The difficulty at this site is that exposed hydrophobic side chains sit among charged ones on a mostly helical surface, so a binder has to cover the former while keeping the latter paired or solvated. The target is odorant binding protein C09 from Tenebrionidae, and the binder is a nanobody. All structures and binding effects here are computed predictions rather than measurements.

Target: MRASAVFLSSFIISIQAAAFNNPEDELRRSAACLEQSKVSSESIKNLQIGNFDDDERLKEYLFCVSKNAGYQDPAGHLQHEMIRLRFKGGRYSDDTINEVLQQCGHQKDTPQETAFQFMKCAYQNAFPRNYK

Starting nanobody: QVQLVESGGGLVQPGGSLRLSCVASGFTDDSTIMNWFRQAPGKEREFVAGVILDHLIIYYADSVKGRFTVSRDDAKNTVYLQMNSLKPEDTGVYYCKRTDVTTDDELWGQGTQVTVSS

The two are predicted to dock like this:
Amino acid sequence: MRASAVFLSSFIISIQAAAFNNPEDELRRSAACLEQSKVSSESIKNLQIGNFDDDERLKEYLFCVSKNAGYQDPAGHLQHEMIRLRFKGGRYSDDTINEVLQQCGHQKDTPQETAFQFMKCAYQNAFPRNYK
Amino acid sequence: QVQLVESGGGLVQPGGSLRLSCVASGFTDDSTIMNWFRQAPGKEREFVAGVILDHLIIYYADSVKGRFTVSRDDAKNTVYLQMNSLKPEDTGVYYCKRTDVTTDDELWGQGTQVTVSS
Repeated sequence: MRASAVFLSSFIISIQAAAFNNPEDELRRSAACLEQSKVSSESIKNLQIGNFDDDERLKEYLFCVSKNAGYQDPAGHLQHEMIRLRFKGGRYSDDTINEVLQQCGHQKDTPQETAFQFMKCAYQNAFPRNYK
Repeated sequence: QVQLVESGGGLVQPGGSLRLSCVASGFTDDSTIMNWFRQAPGKEREFVAGVILDHLIIYYADSVKGRFTVSRDDAKNTVYLQMNSLKPEDTGVYYCKRTDVTTDDELWGQGTQVTVSS
């Protein structure tokens, strides 16, 4: 079953889109993040199957989309209330959301590293690890 | 010359499947979004699905998620919309649209009719 690849792509992008109901604008904003970060299509492909390349361009891309979703402010500070709201709209339970924020909601040295580590950790804590 | 040609529409019973094609010529993947929209009688045109061609990032409207799949055939410059488990509310004219995100140039296809009826 290829559900996990489709799910992760939906996870990253729908986190960005959940609150606004204009999916064409969200696609344009995502495309702008791709252009700004210069992230490779290979790194995006890896991300879609749950592999987070340790690459500065991917981290820049993830910070860009995190800002668009309101998960981080422009200075890189995690916005726990917005994260909770978006995850709740994305079908996650309150218990899962609380666990993700507790385990993953930590500032790192840079906004880009914060985005990268948060999304990697959230994926690992919100998504079953032994998916067949 | 950039052109978009849709095909694959038709009449199908509820629960059936159709595969739409959007053949695009005269452009490259760079900075290109290809979207599927639909318009039911008496309603405004609505987003169905879209893809950022350069990175294959795909986005679906909630109403079609899990039932519709976007794919492409690199050899033919074709974007497909596989529509499964079709419902009467999926009835409408389906359009593909190309957007160049650097110039904001937009191009619409002519549309293909999909009718889901008993």

Numbering is sequential along each chain, not by an antibody scheme. At the start, binder Ile33 and Ile52 cover the helix face around target Leu27 and Ala31, while binder Lys97 and Glu106 form salt bridges with target Glu24 and Arg28, respectively. Each mutant is built on the best design so far, which I call the working design.

Predicted affinity after S31V/V101I/T102R improves. In CDR1, Val31 rests against target Ala31 and Glu35, where serine made no stable contact. In CDR3, Ile101 extends from target Ala31 to Arg28 and Ala32, and Arg102 adds a salt bridge to target Glu35 despite nearby Lys38. Any of these could help, and all three mutations carry forward.

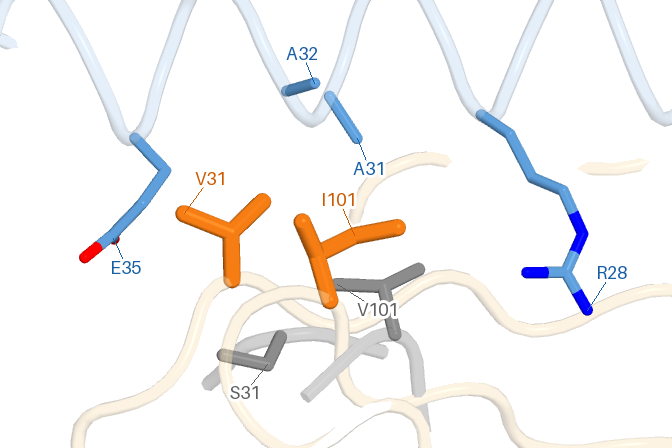
V101I and S31V beside target Arg28, Ala31, Ala32 and Glu35, with old side chains gray, new ones orange and target residues blue. In every panel, a dashed line is a polar contact in that particular model; the description keeps to bonds found in a majority of the models.

For V31T/G50V/V51L, modelled binding is far weaker than the working design's. No reliable complex emerges, so contacts cannot explain it. CDR2 positions 50 and 51 only graze target Leu27 beforehand, and enlarging them may disturb the nanobody itself.

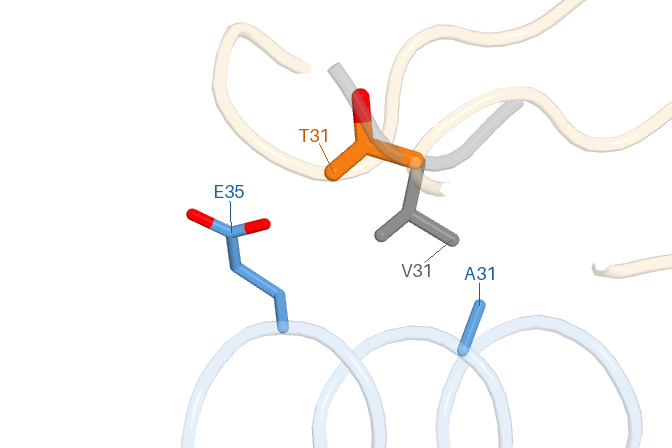
V31T overlaid on the earlier pose, near target Ala31 and Glu35.

The predicted outcome of D30G/H55F/T99I is an improvement. In CDR2, Phe55 keeps histidine's contacts with target Leu34, Ser41 and Ile44 and adds packing on Val39, plausibly suiting this largely nonpolar patch. In CDR3, Ile99 lies against target Glu24 and Arg28, which threonine only brushed. Gly30 removes a negative charge near target Glu35, which gains a backbone hydrogen bond with binder Val31. This becomes the working design, though no single mutation can claim the credit.

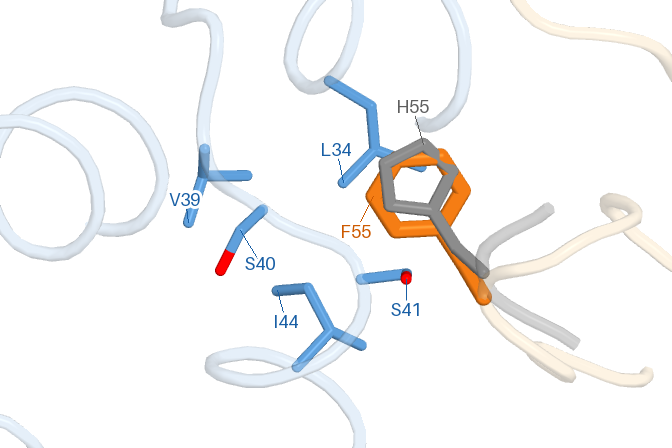
H55F among target Leu34, Val39, Ser41 and Ile44.

The G30I/I33T/I99E mutant looks like a much worse binder in the prediction, with no dependable placement. Threonine probably covers target Leu27, Arg28 and Ala31 less well than binder Ile33, and Glu99 would bring a negative charge toward target Glu24.

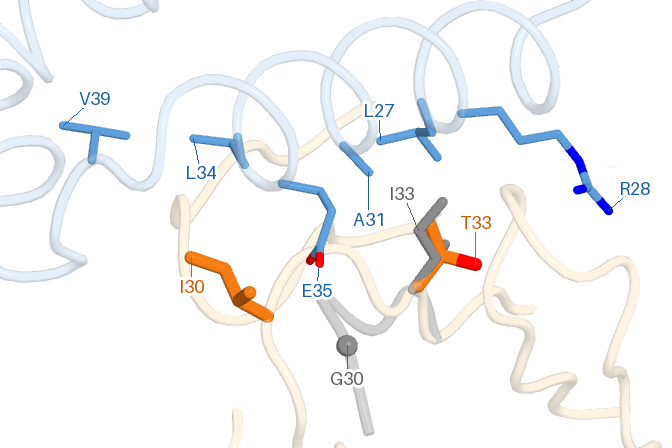
I33T and G30I overlaid on the earlier pose, near target Leu27, Arg28, Ala31 and Glu35.

With G30A/I101L, predicted binding suffers badly. Leu101 loses target Arg28, binder Arg102 loses its salt bridge, and binder Asn35 loses a hydrogen bond to target Glu24. Ala30, like glycine, scarcely reaches target Glu35, so any cost there may lie in loop conformation.

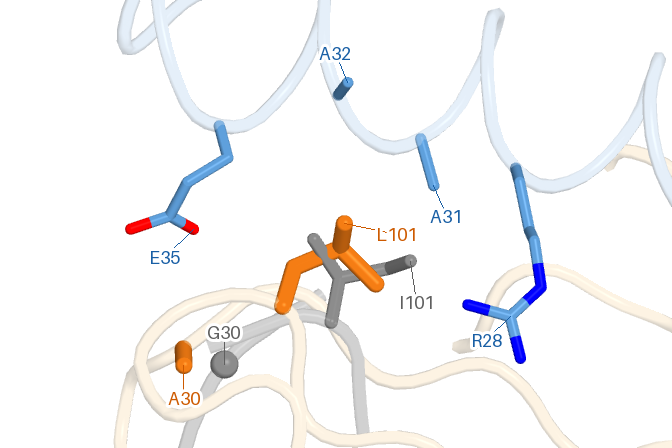
I101L and G30A beside target Arg28, Ala31, Ala32 and Glu35.

Computed affinity after V31I/L56V is reduced. Ile31 still meets target Leu34 and Glu35, but gives up target Ala31 and the backbone hydrogen bond, suggesting little room for an extra carbon. CDR2 position 56 just skims target Gln48 either way.

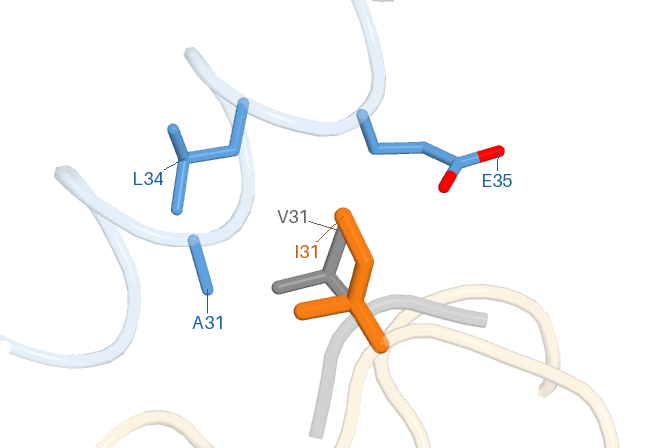
V31I beside target Ala31, Leu34 and Glu35.

The G30N/F55K/I101M mutant is predicted to bind far more weakly than the working design. Lys55 loses target Val39 and puts a charge beside Leu34 and Ile44, where shedding water is probably costly. Met101 loses target Glu35, and Asn30 remains peripheral.

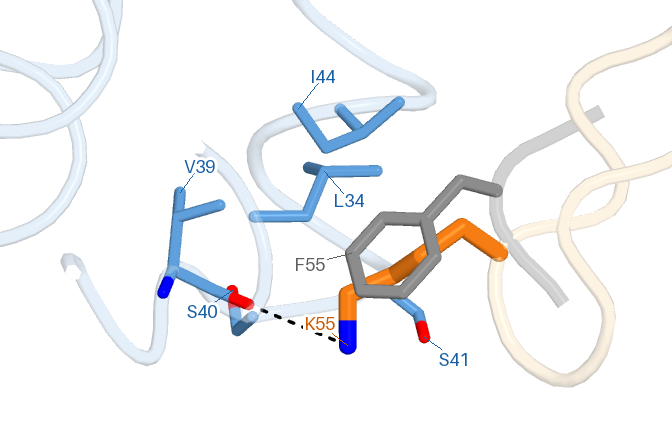
F55K among target Leu34, Val39, Ser41 and Ile44.

G30V/V31P brings a large loss in modelled engagement, and the nanobody shifts. Val30 makes no lasting contact, and Pro31 retains only target Leu34. Proline restricts the backbone and lacks an amide hydrogen, which may explain why the hydrogen bond to target Glu35 disappears.

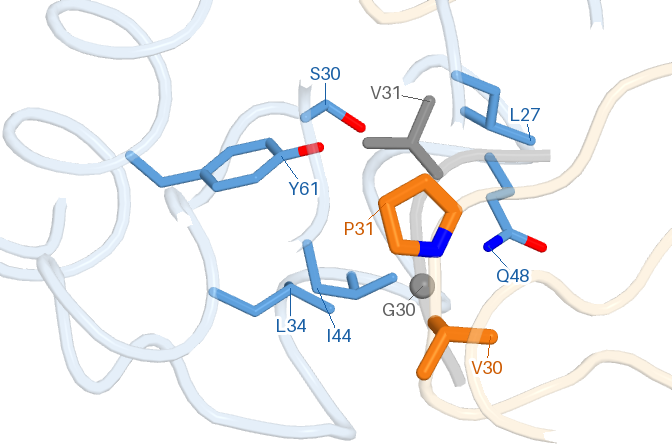
V31P and G30V near target Leu27, Ser30, Leu34 and Ile44, with the old binder overlaid on the new pose.

G30I/L56F/Y59P looks like a far poorer binder by computation. In CDR2, Pro59 keeps tyrosine's partners, target Pro23 and Leu27, but the binder moves: Ile30 reaches target Ser41 and Lys45, and Phe56 reaches target Tyr71 and Met119. These contacts apparently cannot compensate for binder Val31 leaving target Ala31 and Glu35.

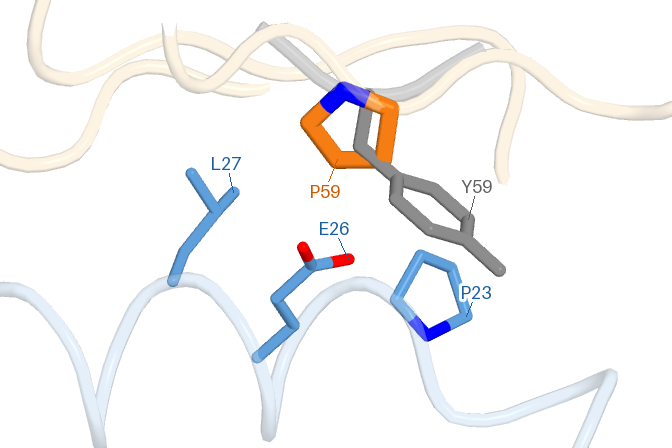
Y59P near target Pro23, Glu26 and Leu27, with the old binder overlaid on the new pose.

As for I52V/F55Q/I101Y, expected binding suffers heavily. The shorter Val52 loses target Leu27 and Ser30, polar Gln55 loses target Val39 and Ser41, and Tyr101 loses target Arg28. Binder Val31 also lets go of target Glu35. Thinner hydrophobic coverage by CDR2 is a likely contributor.

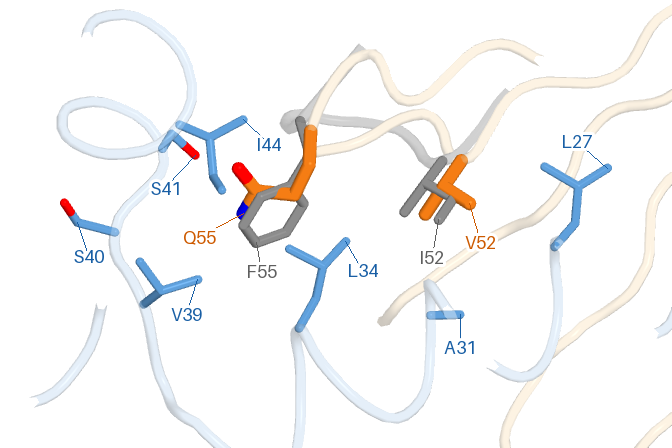
F55Q and I52V beside target Leu27, Ala31, Leu34, Val39 and Ile44.

Predicted affinity after I101A/R102K is essentially unchanged, and the working design stays. Ala101 touches only target Ala31, and Lys102 contacts target Glu35 without the salt bridge. A new bridge from binder Asp104 to target Arg28 may compensate. This tolerance cautions against blaming the earlier losses simply on fewer contacts at position 101.

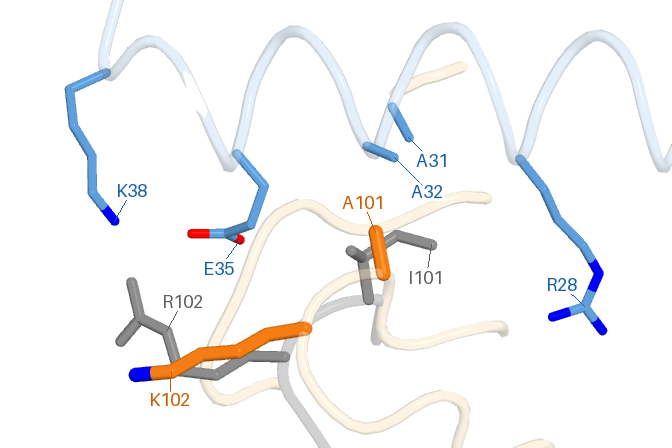
I101A and R102K beside target Arg28, Ala31, Glu35 and Lys38.

For G30R/V31A/I52P, computed binding is far weaker than the working design's, and no trustworthy complex forms. Proline could distort CDR2 where Ile52 spans target Leu27 to Leu34, while alanine offers less surface than binder Val31.

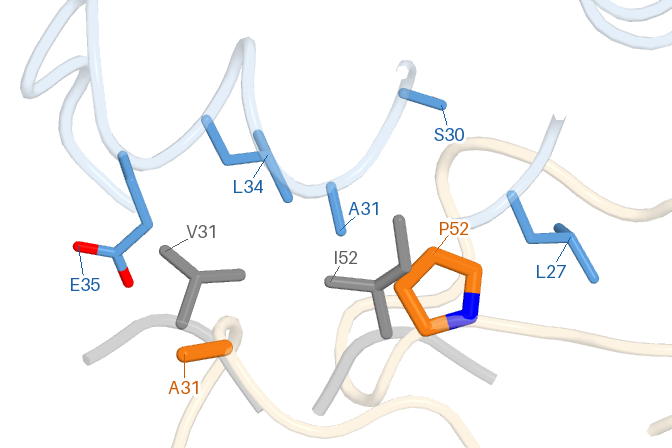
V31A and I52P with target Leu27, Ser30, Ala31, Leu34 and Glu35.

The modelled result of I52F/D54M is a large loss, again without a reliable placement. Binder Asp54 hardly touches target Ser41, so I suspect position 52, where a rigid ring may not fit against target Ala31 and its neighbours.

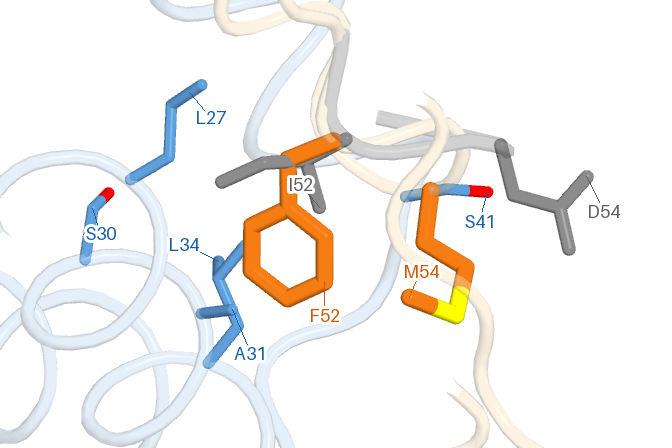
I52F and D54M overlaid on the earlier pose, near target Leu27, Ala31, Leu34 and Ser41.

The G50I/K97R/I101W mutant looks like a worse binder in the model. It docks differently, with Ile50 and Arg97 at target Gln48 and Trp101 on target Tyr123 and Gln124. The salt bridge from position 97 to target Glu24 is gone. The added bulk may be incompatible with the original fit.

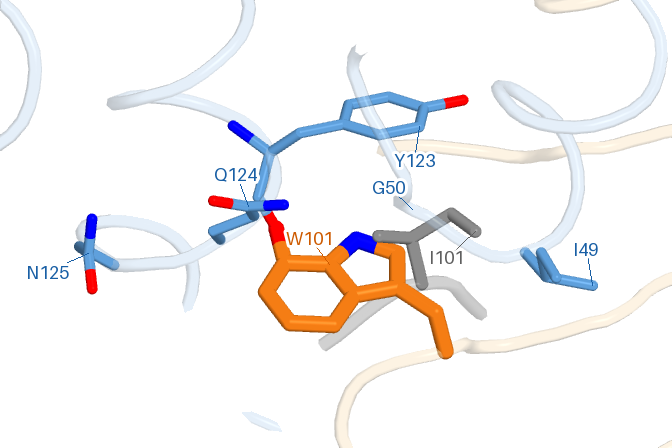
I101W near target Tyr123 and Gln124, with the old binder overlaid on the new pose.

With D54Q/L56W, predicted binding improves, and both CDR2 mutations are kept. Their own contacts do not explain why: Gln54 still only grazes target Ser41, and Trp56 has no stable partner where leucine skimmed target Gln48. Elsewhere, framework Phe37 and Phe47 gain target Glu24, and binder Tyr59 gains target Glu26. Meanwhile, Phe47 leaves target Leu27, and binder Asn35 and Lys97 lose their polar bonds to target Glu24.

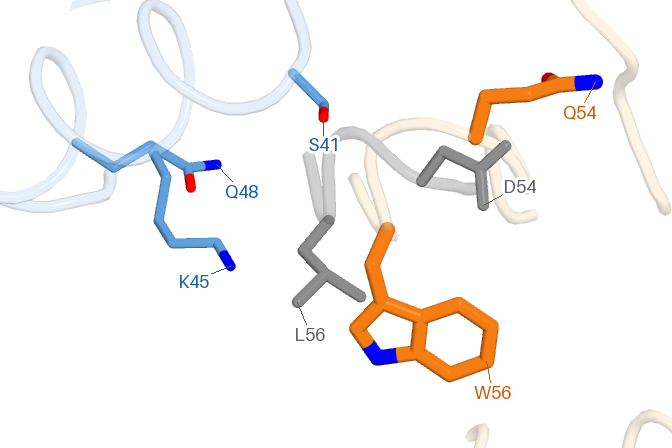
D54Q and L56W with target Ser41, Lys45 and Gln48.

Expected affinity after Y59N/E106R is about the same, so neither is adopted. Asn59 keeps target Leu27 and hydrogen bonds to target Glu26 and the Pro23 backbone. In CDR3, Arg106 replaces a salt bridge to target Arg28 with a like charge. A gain and a loss may be cancelling.

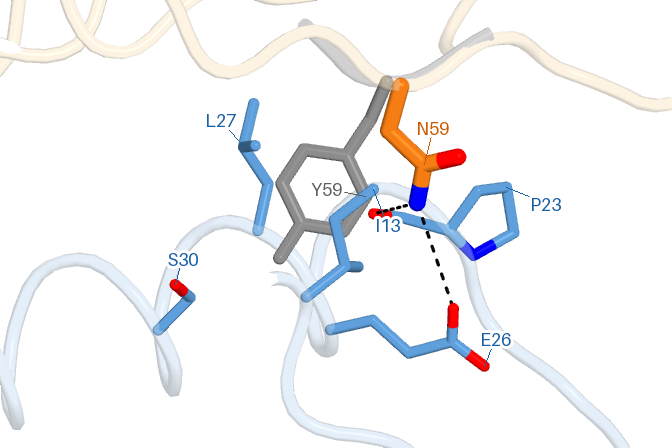
Y59N beside target Pro23, Glu26 and Leu27.

The N35Q/Y59I/R102L mutant has far weaker predicted binding than the working design, with no credible complex to inspect. Leu102 cannot pair with the charge on target Glu35, and Ile59 offers target Glu26 no polar side chain. Gln35 also lengthens a binder residue that lay just within reach of target Glu24 and Leu27. Any of these could matter.

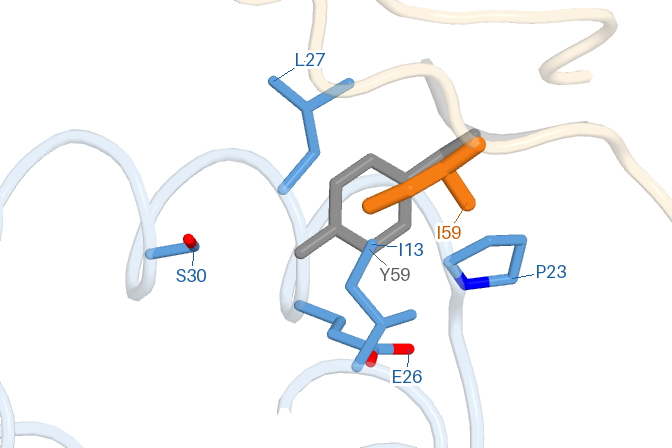
Y59I overlaid on the earlier pose, near target Pro23, Glu26 and Leu27.

The best design overall is therefore D30G/S31V/D54Q/H55F/L56W/T99I/V101I/T102R, predicted to bind far better than the start.

Final nanobody: QVQLVESGGGLVQPGGSLRLSCVASGFTDGVTIMNWFRQAPGKEREFVAGVILQFWIIYYADSVKGRFTVSRDDAKNTVYLQMNSLKPEDTGVYYCKRIDIRTDDELWGQGTQVTVSS

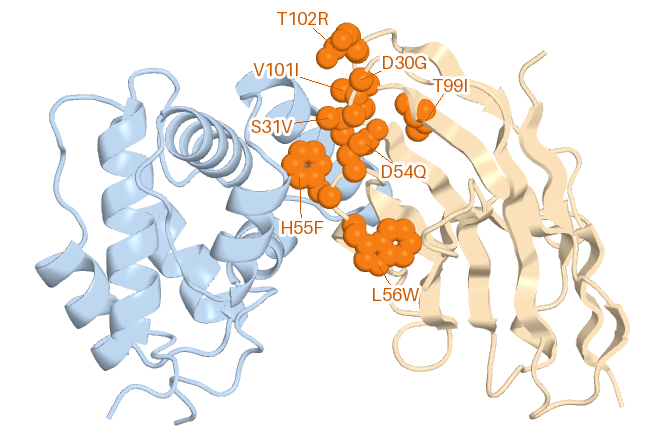
The final complex, with the target pale blue, the binder pale orange and side chains changed from the start as orange spheres.

For this target, the predictions favor branched aliphatic side chains at binder Val31, Ile33 and Ile52 over target Leu27, Ala31 and Leu34, with binder Phe55 extending that cover to target Val39 and Ile44. Binder Phe37, Phe47 and Tyr59 cover the helix near target Pro23, and binder Ile99 and Ile101 add packing from CDR3. Around them, the favored design pairs opposite charges: binder Arg102 with target Glu35, and binder Asp104 and Glu106 with target Arg28, although these pairings appear somewhat negotiable. Gln54 and Trp56 are favored together, for unclear reasons.

The predictions argue against replacing binder Gly30, resizing positions 31 or 52, enlarging position 50, putting polar residues at 33 or 55, or introducing proline at 31, 52 or 59. Since every mutant combines mutations, treat each of these preferences as an inference.